A tryptophan sits just before the Cys-Gly-Pro-Cys motif of this target, a thioredoxin domain-containing protein from Saccharomycetales. In thioredoxins, the two cysteines of that motif carry out disulfide exchange. The tryptophan offers a binder a broad aromatic surface, with short loops and a strand edge close by.

Target sequence: MSRVLLRPFLRSQASALQNPGSQQIRLNSSLIKEVTSLKQFKEEIATPKLSVVDFYATWCGPCKAIAPVLENFSNSYKDSTNFLKVDVDQNEEVAMEYGVSAMPTFVLFKNGEGIGKIVGANAQGLKKAIEEYK

The binder is an antibody Fv, a VH domain paired with a VL domain, and residues are numbered sequentially along each chain.

Starting binder sequence: VH: EVQLVESGGGLVQPDGSLRLSCAVSGYTIENSGPLNWIRQTPGKGLEWVASVSGGRYIRYNPSVKGRITISRDGSKNTFYLQMNSLRAEDTAVYYCAKPDPSSVSEPLDVWGQGTLVTVSS VL: DIQLTQSPSSLSASVGDRVTITCRASKSIFNFNINYLNWYQQKPGRAPKLLIYAASNLQSGVPSRFSGSGSGTDFTLTISSLQPEDFATYYCQQDLSQPWTFGQGTKVEIK

Computed backbone of the complex, before any changes:
């Protein structure tokens, strides 16, 4: 049985000069974990706790626009909900497995089972779904 | 009303190339949900070939990956399917088709008329 | 890939008959509280036409004699009273995971 490895550091903020007020706020609050493989993805969603997965692309304007809202949700729901993100260009296998066709797409999981899917930058719809399933 | 019109089919020799077009009217391809290429042969029936969303996010059936690419021209509101190294098994009617862009599933409710590609006879 | 197998491959029936066509998926296509199964009708020389989506929802403009049922791996398209214009080939299709896949088709002939 493997022990969980220690986490040596939190995400660093390299762009503090560009937006220092925003960087200060986000340094204490980001709980969104980047997923970089199908194996990691399956491990992260296997929990009984609700997982919210943001399928995004770095060139996607609506993805960028909703990102601050998602950061706020990650803090507001941190006790009930895991927040993950997946870059579809780096993780084609994961995106295809779940039929992701538009960005952003949010997919909700419990116990490894998909329970909801929200297409587009629909912050209200995402909030309602989190409240329903948390 | 959304319409899709395929063109560019025809007779081509084995190992040749052909470019198909899907002209779109009734919406702008930068604001679109997925557009799909579906092909149909008597032997294999209907087969999904590729999809593009927002004009930029592209996925291919593994069976055609490496030989088929999608491109677009926003000024003509048109998607292209470039097919290379063509084989007899690529002989088919090629359709473009799309779902409602806001759907959580992707039922294909709008189809073009199809364009026939024949590889050698 | 998720394979879809239709049964029967073809059938002949009389006007007014109840017709059923089955589609079996190689693994469950129920996910996200949806059955990801669509049905299409195709007449010779024409593009497929969507009839049923998400297993049981009737597409706008499709006659109510068409219905869909089933869940998980086993699905059925029913035509409650076959009409002469229903001569066609019917396909099921899954849209849960890519590649999207289609059944091999069921040809319905009118006696």
């Amino acid at each position: 049985m493997s022990r969980v490895l220690l986490r040596p550091f939190l995400r660093s903020q390299a762009s503090a000069l560009q937006n220092p007020g925003s960087q200060q706020i986000r340094l204490n609050s980001s709980l969104i974990k980047e997923v970089t493989s199908l194996k990691q993805f399956k491990e992260e969603i296997a929990t009984p706790k609700l997982s919210v997965v943001d399928f995004y692309a770095t060139w996607c304007g609506p993805c960028k626009a909703i990102a601050p809202v998602l950061e706020n949700f990650s803090n507001s729901y941190k006790d009930s909900t895991n927040f993950l993100k997946v870059d579809v260009d780096q993780n084609e296998e994961v995106a295809m497995e779940y039929g992701v066709s538009a960005m952003p797409t949010f997919v909700l999981f419990k116990n490894g089972e998909g329970i909801g899917k929200i297409v587009g930058a629909n912050a209200q719809g995402l909030k309602k779904a989190i409240e329903e399933y948390k | 009303e959304v319409q899709l019109v395929e063109s560019g089919g025809g007779l081509v020799q084995p190992d040749g190339s052909l470019r198909l077009s899907c002209a779109v009217s009734g919406y702008t391809i930068e604001n679109s949900g997925p557009l799909n290429w579906i092909r149909q042969t008597p032997g294999k029936g209907l087969e999904w070939v590729a999809s593009v969303s927002g004009g930029r996010y592209i996925r291919y059936n593994p069976s055609v990956k490496g030989r088929i690419t999608i491109s677009r021209d926003g000024s003509k509101n048109t998607f292209y399917l470039q097919m290379n190294s063509l084989r007899a098994e690529d002989t088919a009617v090629y359709y473009c088709a799309k779902p409602d862009p806001s759907s959580v599933s992707e039922p294909l409710d709008v189809w073009g008329q199809g364009t026939l590609v024949t590889v050698s006879s | 890939d998720i394979q879809l197998t239709q049964s029967p491959s073809s059938l002949s029936a009389s006007v007014g008959d109840r017709v059923t066509i089955t589609c079996r998926a190689s693994k469950s296509i129920f996910n996200f509280n949806i059955n990801y199964l669509n049905w299409y009708q195709q007449k010779p020389g024409r593009a497929p036409k969507l009839l049923i989506y998400a297993a049981s929802n009737l597409q706008s403009g499709v006659p109510s004699r068409f219905s869909g049922s089933g869940s998980g791996t086993d699905f059925t398209l029913t035509i409650s009273s076959l009409q002469p214009e229903d001569f066609a080939t019917y396909y099921c299709q899954q849209d849960l995971s890519q590649p999207w896949t289609f059944g091999q088709g069921t040809k319905v002939e009118i006696k």

The tryptophan is target Trp59. Around it lie Pro62, the loop from Val100 to Pro104, and the stretch from Gly114 to Asn122. In the starting design, VH covers Trp59 and Ser101, while VL reaches Val107, Gly114 and Gly116. Everything said here about structure and binding is computed, not observed in an experiment. Each design is compared with the baseline, the best design so far.

## VH Arg59→His

How does the Arg59→His substitution in CDR-H2 of VH alter the interaction between binder and target?

Result: The predicted interaction is greatly diminished, and the baseline stays as it was. Arg59 hydrogen-bonds to target Ser101 and rests against it. The model finds no reliable placement for His59, so its contacts cannot be read. Histidine is shorter and mostly uncharged, so it probably cannot stand in for arginine here.

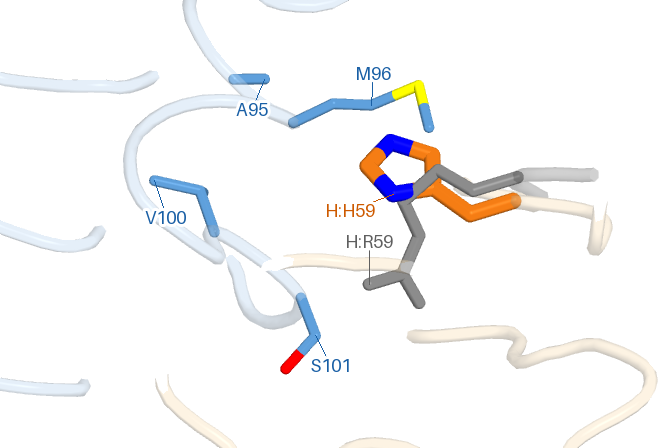
Close-up of VH Arg59→His, with the old side chain gray, the new one orange, and target residues Ala95, Met96, Val100 and Ser101 blue. In every panel, a dashed line is a polar contact in that particular model; a bond that most other predictions lack is treated as absent in the text.

## VH Pro34→Gln, VH Arg59→His and VL Gln98→Leu

Does combining Pro34→Gln and Arg59→His in VH with Gln98→Leu in VL render the binder less effective at binding the target?

Result: Yes, much less effective by prediction; the baseline is kept. Pro34, in CDR-H1, touches target Ser101. VL Gln98, in CDR-L3, touches Met96 and Gly99 and pairs with Met96 backbone to backbone. None of the replacements is placed reliably. Arg59→His alone already brings a large predicted loss, so the other two substitutions cannot be judged from this design.

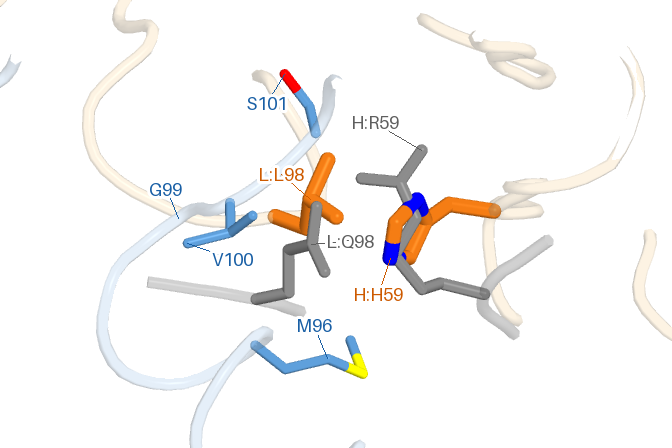
Close-up of VH Arg59→His and VL Gln98→Leu, with target residues Met96, Gly99, Val100 and Ser101.

## VH Arg56→Tyr

If it isn't too much trouble, could you say whether Arg56→Tyr, in CDR-H2 of VH, is likely to hurt the interaction with the target?

Result: Yes, it likely hurts it, and the baseline is unchanged. Arg56 lies against target Trp59, while Tyr56 gets no dependable position in the model. Tyrosine could in principle also sit well against a tryptophan, so the contacts do not explain the predicted loss.

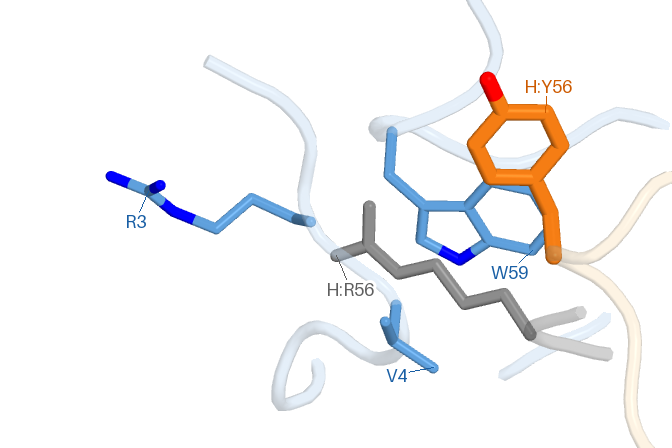
Close-up of VH Arg56→Tyr, with target residues Arg3, Val4 and Trp59.

## VH Ser53→Gln

Does Ser53→Gln, also in CDR-H2 of VH, improve the affinity of this binder for the target? I'd be much obliged for an answer.

Result: Yes, predicted affinity improves, and Gln53 joins the baseline. The Ser53 side chain hydrogen-bonds to the backbone of target Ser101. Gln53 instead bonds to the backbone of Met103 and lies against both Trp59 and Met103. The whole pose shifts: VH Pro34 gains Ala102 and the VH Ser102 backbone gains a hydrogen bond to Asn122, but Arg59 loses its contacts with Ser101 and Tyr57 loses Val88. Glutamine is longer yet still polar, which probably lets it cover more surface without giving up a hydrogen bond.

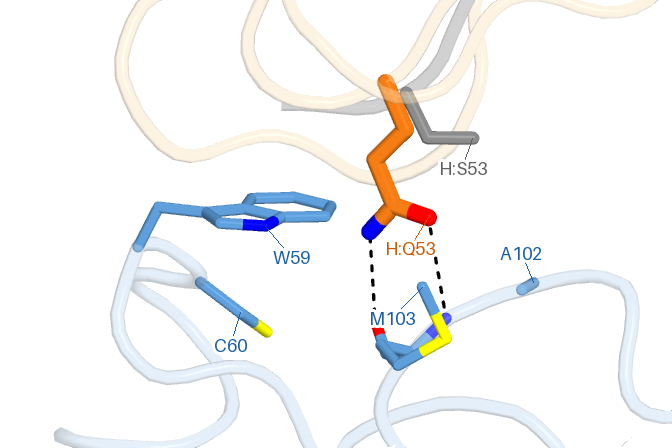
Close-up of VH Ser53→Gln, with the old binder laid onto the new pose and target residues Trp59, Cys60, Ala102 and Met103.

## VH Pro101→Phe

Would the Pro101→Phe variant, changed in CDR-H3 of VH, be preferred over the baseline for engaging the target?

Result: Yes, it is predicted to bind far better, and Phe101 is carried forward. Pro101 only grazes target residues Val119 to Asn122. Phe101 makes firm contact with Pro62, Ala102, Met103, Pro104, Val119 and Gly120. Elsewhere, the Arg59 side chain regains Ser101, now bonding to its backbone, and VL Asn33 gains a hydrogen bond to the backbone of Ile115, while VL Phe32 loses Tyr98. The likely reason is size: a large aromatic side chain buries much more of this mostly nonpolar patch.

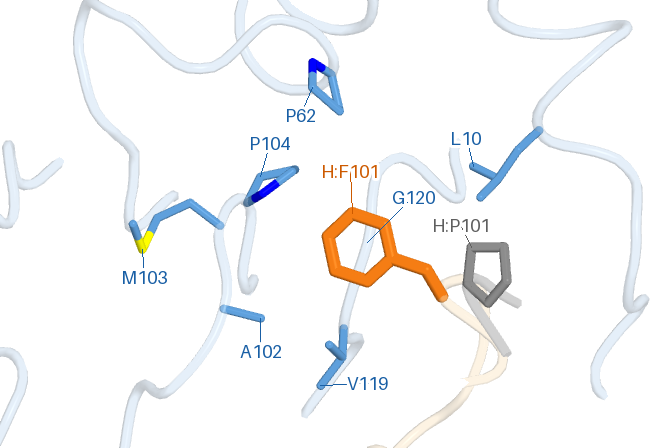
Close-up of VH Pro101→Phe, with the old binder laid onto the new pose and target residues Leu10, Pro62, Ala102, Met103, Pro104, Val119 and Gly120.

## VH Ser105→Lys

Relative to the baseline, is the Ser105→Lys variant, again in CDR-H3 of VH, a tighter or a looser binder of the target?

Result: Looser, by prediction, so Ser105 stays. Serine just brushes target Val119, and Lys105 holds no lasting contact at all. Gln53 picks up Ala102, but Arg59 loses Ser101 and the Ser102 backbone loses its bond to Asn122. A charged side chain probably gains little beside a nonpolar valine.

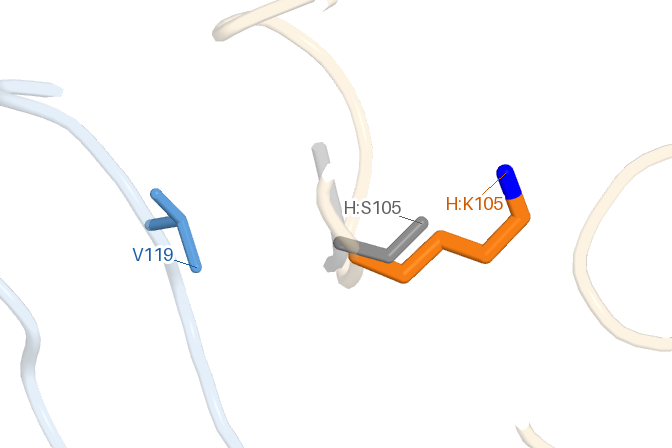
Close-up of VH Ser105→Lys, with target residue Val119.

## VH Gly26→Ser

How does Gly26→Ser, in CDR-H1 of VH, alter the interaction between the binder and the target?

Result: The interaction is predicted to be essentially unaltered, and the baseline keeps Gly26. Neither residue has a lasting contact with the target, so a small change here probably goes unnoticed.

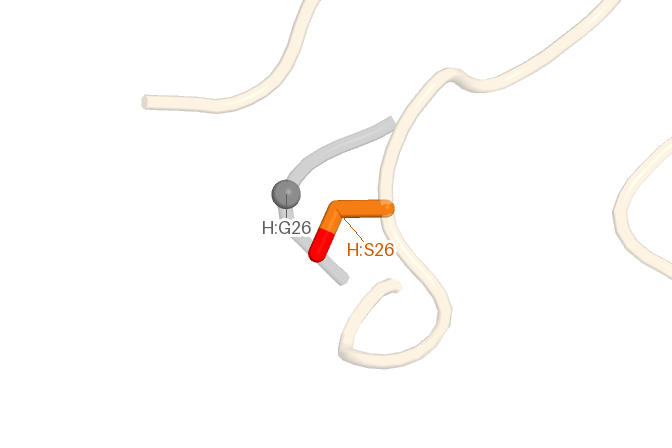
Close-up of VH Gly26→Ser, with no target residue close enough to be drawn.

## VH Tyr57→Met

Does Tyr57→Met, in CDR-H2 of VH, render the binder less effective at binding the target?

Result: No; it is predicted to be about equally effective, and Tyr57 is retained. Tyr57 touches target Trp59, Ser101 and Met103, and its side chain hydrogen-bonds to the backbone of Val100. Met57 keeps the three contacts but loses that bond, and Arg59 loses Ser101 as well. The retained contacts may be enough to offset these losses.

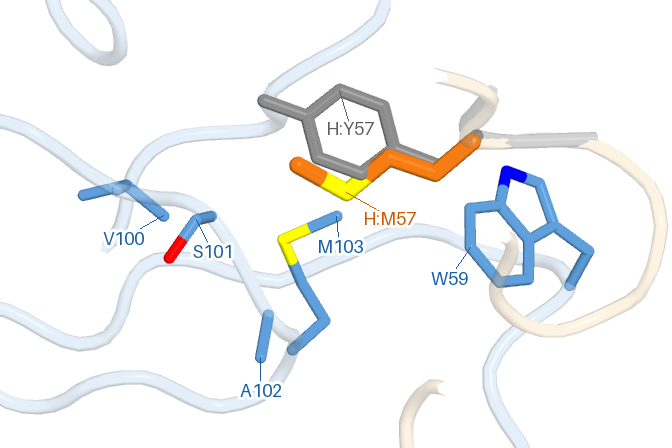
Close-up of VH Tyr57→Met, with target residues Trp59, Val100, Ser101, Ala102 and Met103.

## VH Ser102→Val

Could you say, if it isn't too much trouble, whether Ser102→Val in CDR-H3 of VH is likely to hurt the interaction with the target?

Result: No, the interaction probably stays about the same, and the baseline does not change. Ser102 rests against target Asn122 and bonds to it through its backbone. Val102 merely skims Val119 and Asn122. The contact with Asn122 therefore seems to contribute little to the prediction.

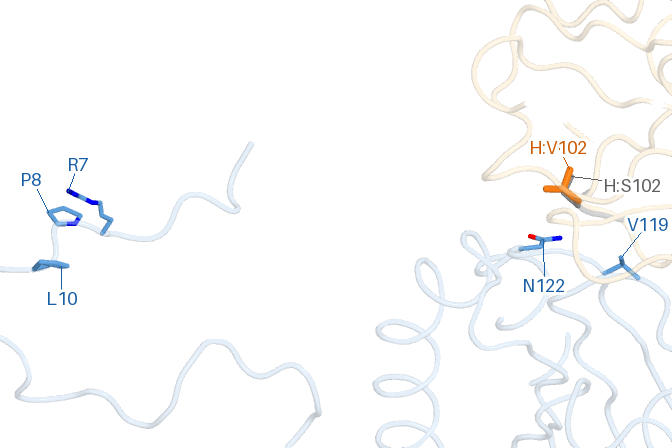
Close-up of VH Ser102→Val, with target residues Arg7, Pro8, Leu10, Val119 and Asn122.

## VH Gly26→Trp

I'd be much obliged to know: does Gly26→Trp, a far bulkier choice in CDR-H1 of VH, improve the affinity of this binder for the target?

Result: No, predicted affinity is steady, and glycine remains. Trp26 finds no lasting target contact either, although Gln53 gains Ala102. Position 26 probably lies too far from the target for even a large side chain to matter.

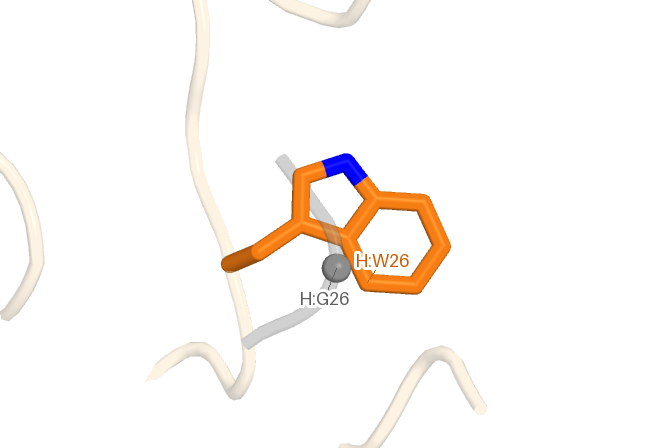
Close-up of VH Gly26→Trp, with no target residue close enough to be drawn.

## VH Arg59→Tyr, Phe101→Thr and Ser103→Asp

Would a variant combining Arg59→Tyr, Phe101→Thr and Ser103→Asp, all in VH, be preferred over the baseline for engaging the target?

Result: No, the baseline is predicted to bind far better and is kept. Arg59 holds target Ser101, Phe101 covers the patch from Pro62 to Gly120, and Ser103 pairs with Val119 backbone to backbone. None of the new residues is placed dependably. Swapping Phe101 for a small threonine probably uncovers nonpolar surface, but the three effects cannot be separated.

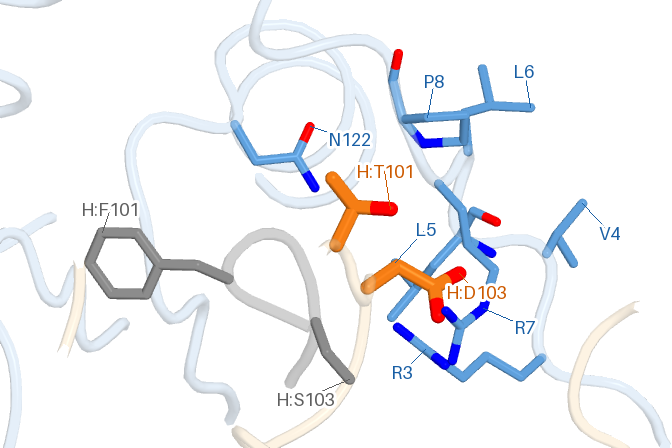
Close-up of VH Phe101→Thr and Ser103→Asp, with the variant laid onto the earlier design's pose and target residues Arg3, Val4, Leu5, Leu6, Arg7, Pro8 and Asn122.

## VH Ser102→Ile

Relative to the baseline, is the Ser102→Ile variant, in CDR-H3 of VH, a tighter or a looser binder of the target?

Result: Neither; its predicted affinity roughly matches the baseline, which stays in place. Ile102 still rests against target Asn122 but lacks the backbone hydrogen bond, and Arg59 loses its packing against Ser101. As with valine, the bond to Asn122 appears dispensable.

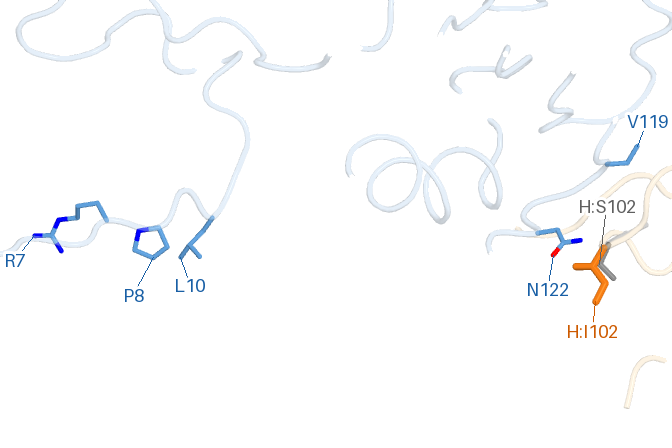
Close-up of VH Ser102→Ile, with target residues Arg7, Pro8, Leu10, Val119 and Asn122.

## VH Gly54→Ser, VH Ser105→Thr and VL Tyr36→His

How does combining Gly54→Ser and Ser105→Thr in VH with Tyr36→His in VL alter the interaction between the binder and the target?

Result: The interaction is predicted to be enhanced, and all three substitutions enter the baseline. In CDR-H2, Ser54 settles against target Trp59, which Gly54 only grazes. In CDR-L1, His36 hydrogen-bonds to Lys117, where Tyr36 has just a glancing touch. Thr105 brushes Val119 much as serine does, and Arg59 loses its bond to the Ser101 backbone. The new contacts at 54 and 36 may help, but no single substitution can be credited.

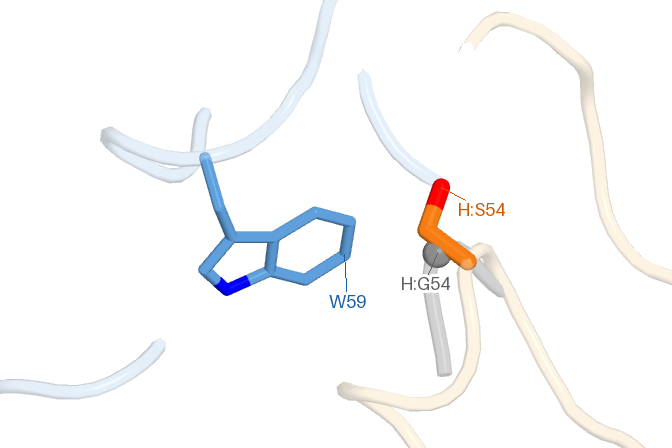
Close-up of VH Gly54→Ser, with target residue Trp59.

## VH Tyr57→Asp

Does Tyr57→Asp, in CDR-H2 of VH, render the binder less effective at binding the target?

Result: No; the prediction is about equal, and the baseline keeps Tyr57. Asp57 still touches target Trp59 and Met103 but loses Ser101 and the hydrogen bond to the Val100 backbone. Since methionine also leaves the prediction level, that bond is probably not essential.

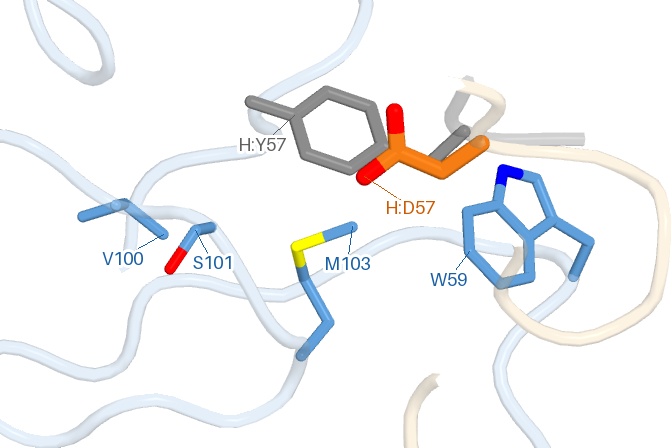
Close-up of VH Tyr57→Asp, with target residues Trp59, Val100, Ser101 and Met103.

## VH Ser32→Asp, Val104→Asp and Glu106→Ala

Is the combination of Ser32→Asp, Val104→Asp and Glu106→Ala, all in VH, likely to hurt the interaction with the target?

Result: Yes, it likely hurts it, and the baseline is unchanged. Asp104 actually gains contacts with target Lys117 and Ile118 and a hydrogen bond to the Val119 backbone. Against that, Ala106 loses the bond to Ser101 and the contact with Val119 that Glu106 provides, Asp32 loses a faint touch on Pro62, and Phe101 loses Pro62, Pro104 and Gly120. Those losses probably outweigh the gain, though no one substitution can be blamed.

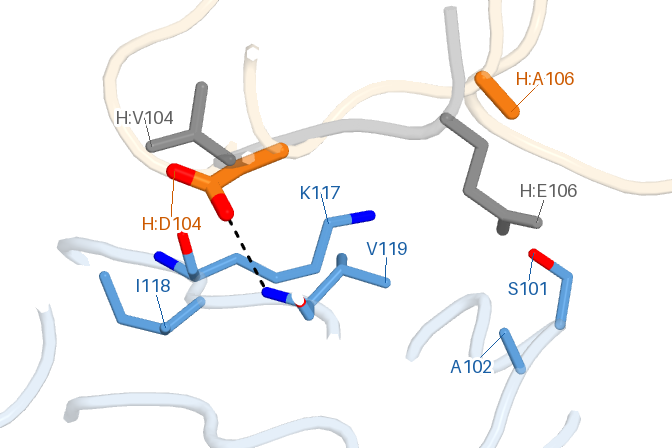
Close-up of VH Val104→Asp and Glu106→Ala, with target residues Ser101, Ala102, Lys117, Ile118 and Val119.

## VH Pro34→Leu, Ser54→Leu and Glu106→Met

Does joining Pro34→Leu, Ser54→Leu and Glu106→Met, all in VH, improve the affinity of this binder for the target?

Result: No, predicted affinity drops sharply, and the baseline stands. Pro34 touches target Ala102, Ser54 touches Trp59, and Glu106 bonds to Ser101. None of the three replacements is positioned with confidence. Bulkier nonpolar side chains may fit poorly here, but the shares of blame remain unknown.

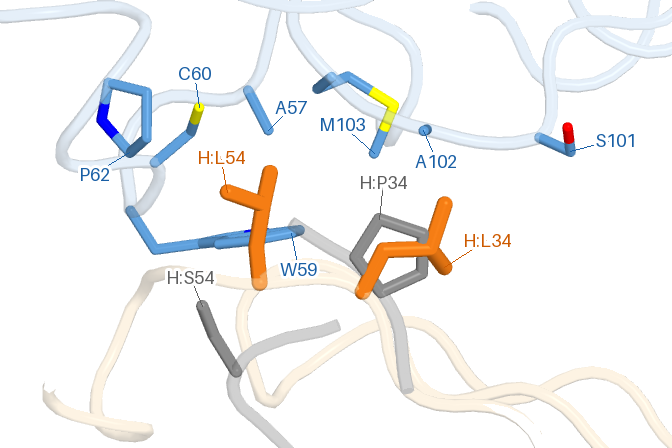
Close-up of VH Ser54→Leu and Pro34→Leu, with the variant laid onto the earlier design's pose and target residues Ala57, Trp59, Cys60, Pro62, Ser101, Ala102 and Met103.

## The best design

The overall best carries Ser53→Gln, Gly54→Ser, Pro101→Phe and Ser105→Thr in VH, and Tyr36→His in VL. It is predicted to bind far better than the starting design.

Final binder sequence: VH: EVQLVESGGGLVQPDGSLRLSCAVSGYTIENSGPLNWIRQTPGKGLEWVASVQSGRYIRYNPSVKGRITISRDGSKNTFYLQMNSLRAEDTAVYYCAKPDFSSVTEPLDVWGQGTLVTVSS VL: DIQLTQSPSSLSASVGDRVTITCRASKSIFNFNINHLNWYQQKPGRAPKLLIYAASNLQSGVPSRFSGSGSGTDFTLTISSLQPEDFATYYCQQDLSQPWTFGQGTKVEIK

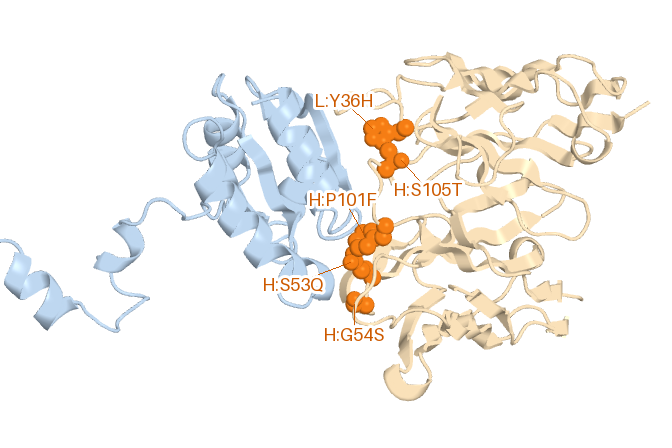
The whole final complex, with the target pale blue, the binder pale orange, and the side chains that differ from the start shown as orange spheres.

## What this target wants from a binder

The predictions favor a large aromatic side chain at VH 101, set against target Pro62, Ala102, Pro104, Val119 and Gly120. Phenylalanine far outranks proline there, and threonine appears only in a combination that fares badly.

Around Trp59, they favor a long polar side chain at VH 53, where glutamine beats serine, and arginine at VH 56 over tyrosine. Serine at VH 54 comes with a gain and leucine with a large loss, but both arrive in combinations. Arginine is the safer choice at VH 59: histidine alone is strongly disfavored, and tyrosine sits in a failing group. Yet its contacts with Ser101 come and go without a matching change in rank, so they do not fully explain its value.

Proline at VH 34 and glutamate at VH 106 are best kept, with some doubt, since they were replaced only alongside other residues. Lysine at VH 105 is best avoided. VH 57 and 102 tolerate quite different side chains, and VH 26 seems not to matter.

On the VL side, Phe32 covers Val107, Gly114, Gly116 and Lys117, and Asn33 reaches Ile115 and Tyr133, though neither was varied. Histidine at VL 36 offers a hydrogen bond to Lys117, but its own contribution remains untested.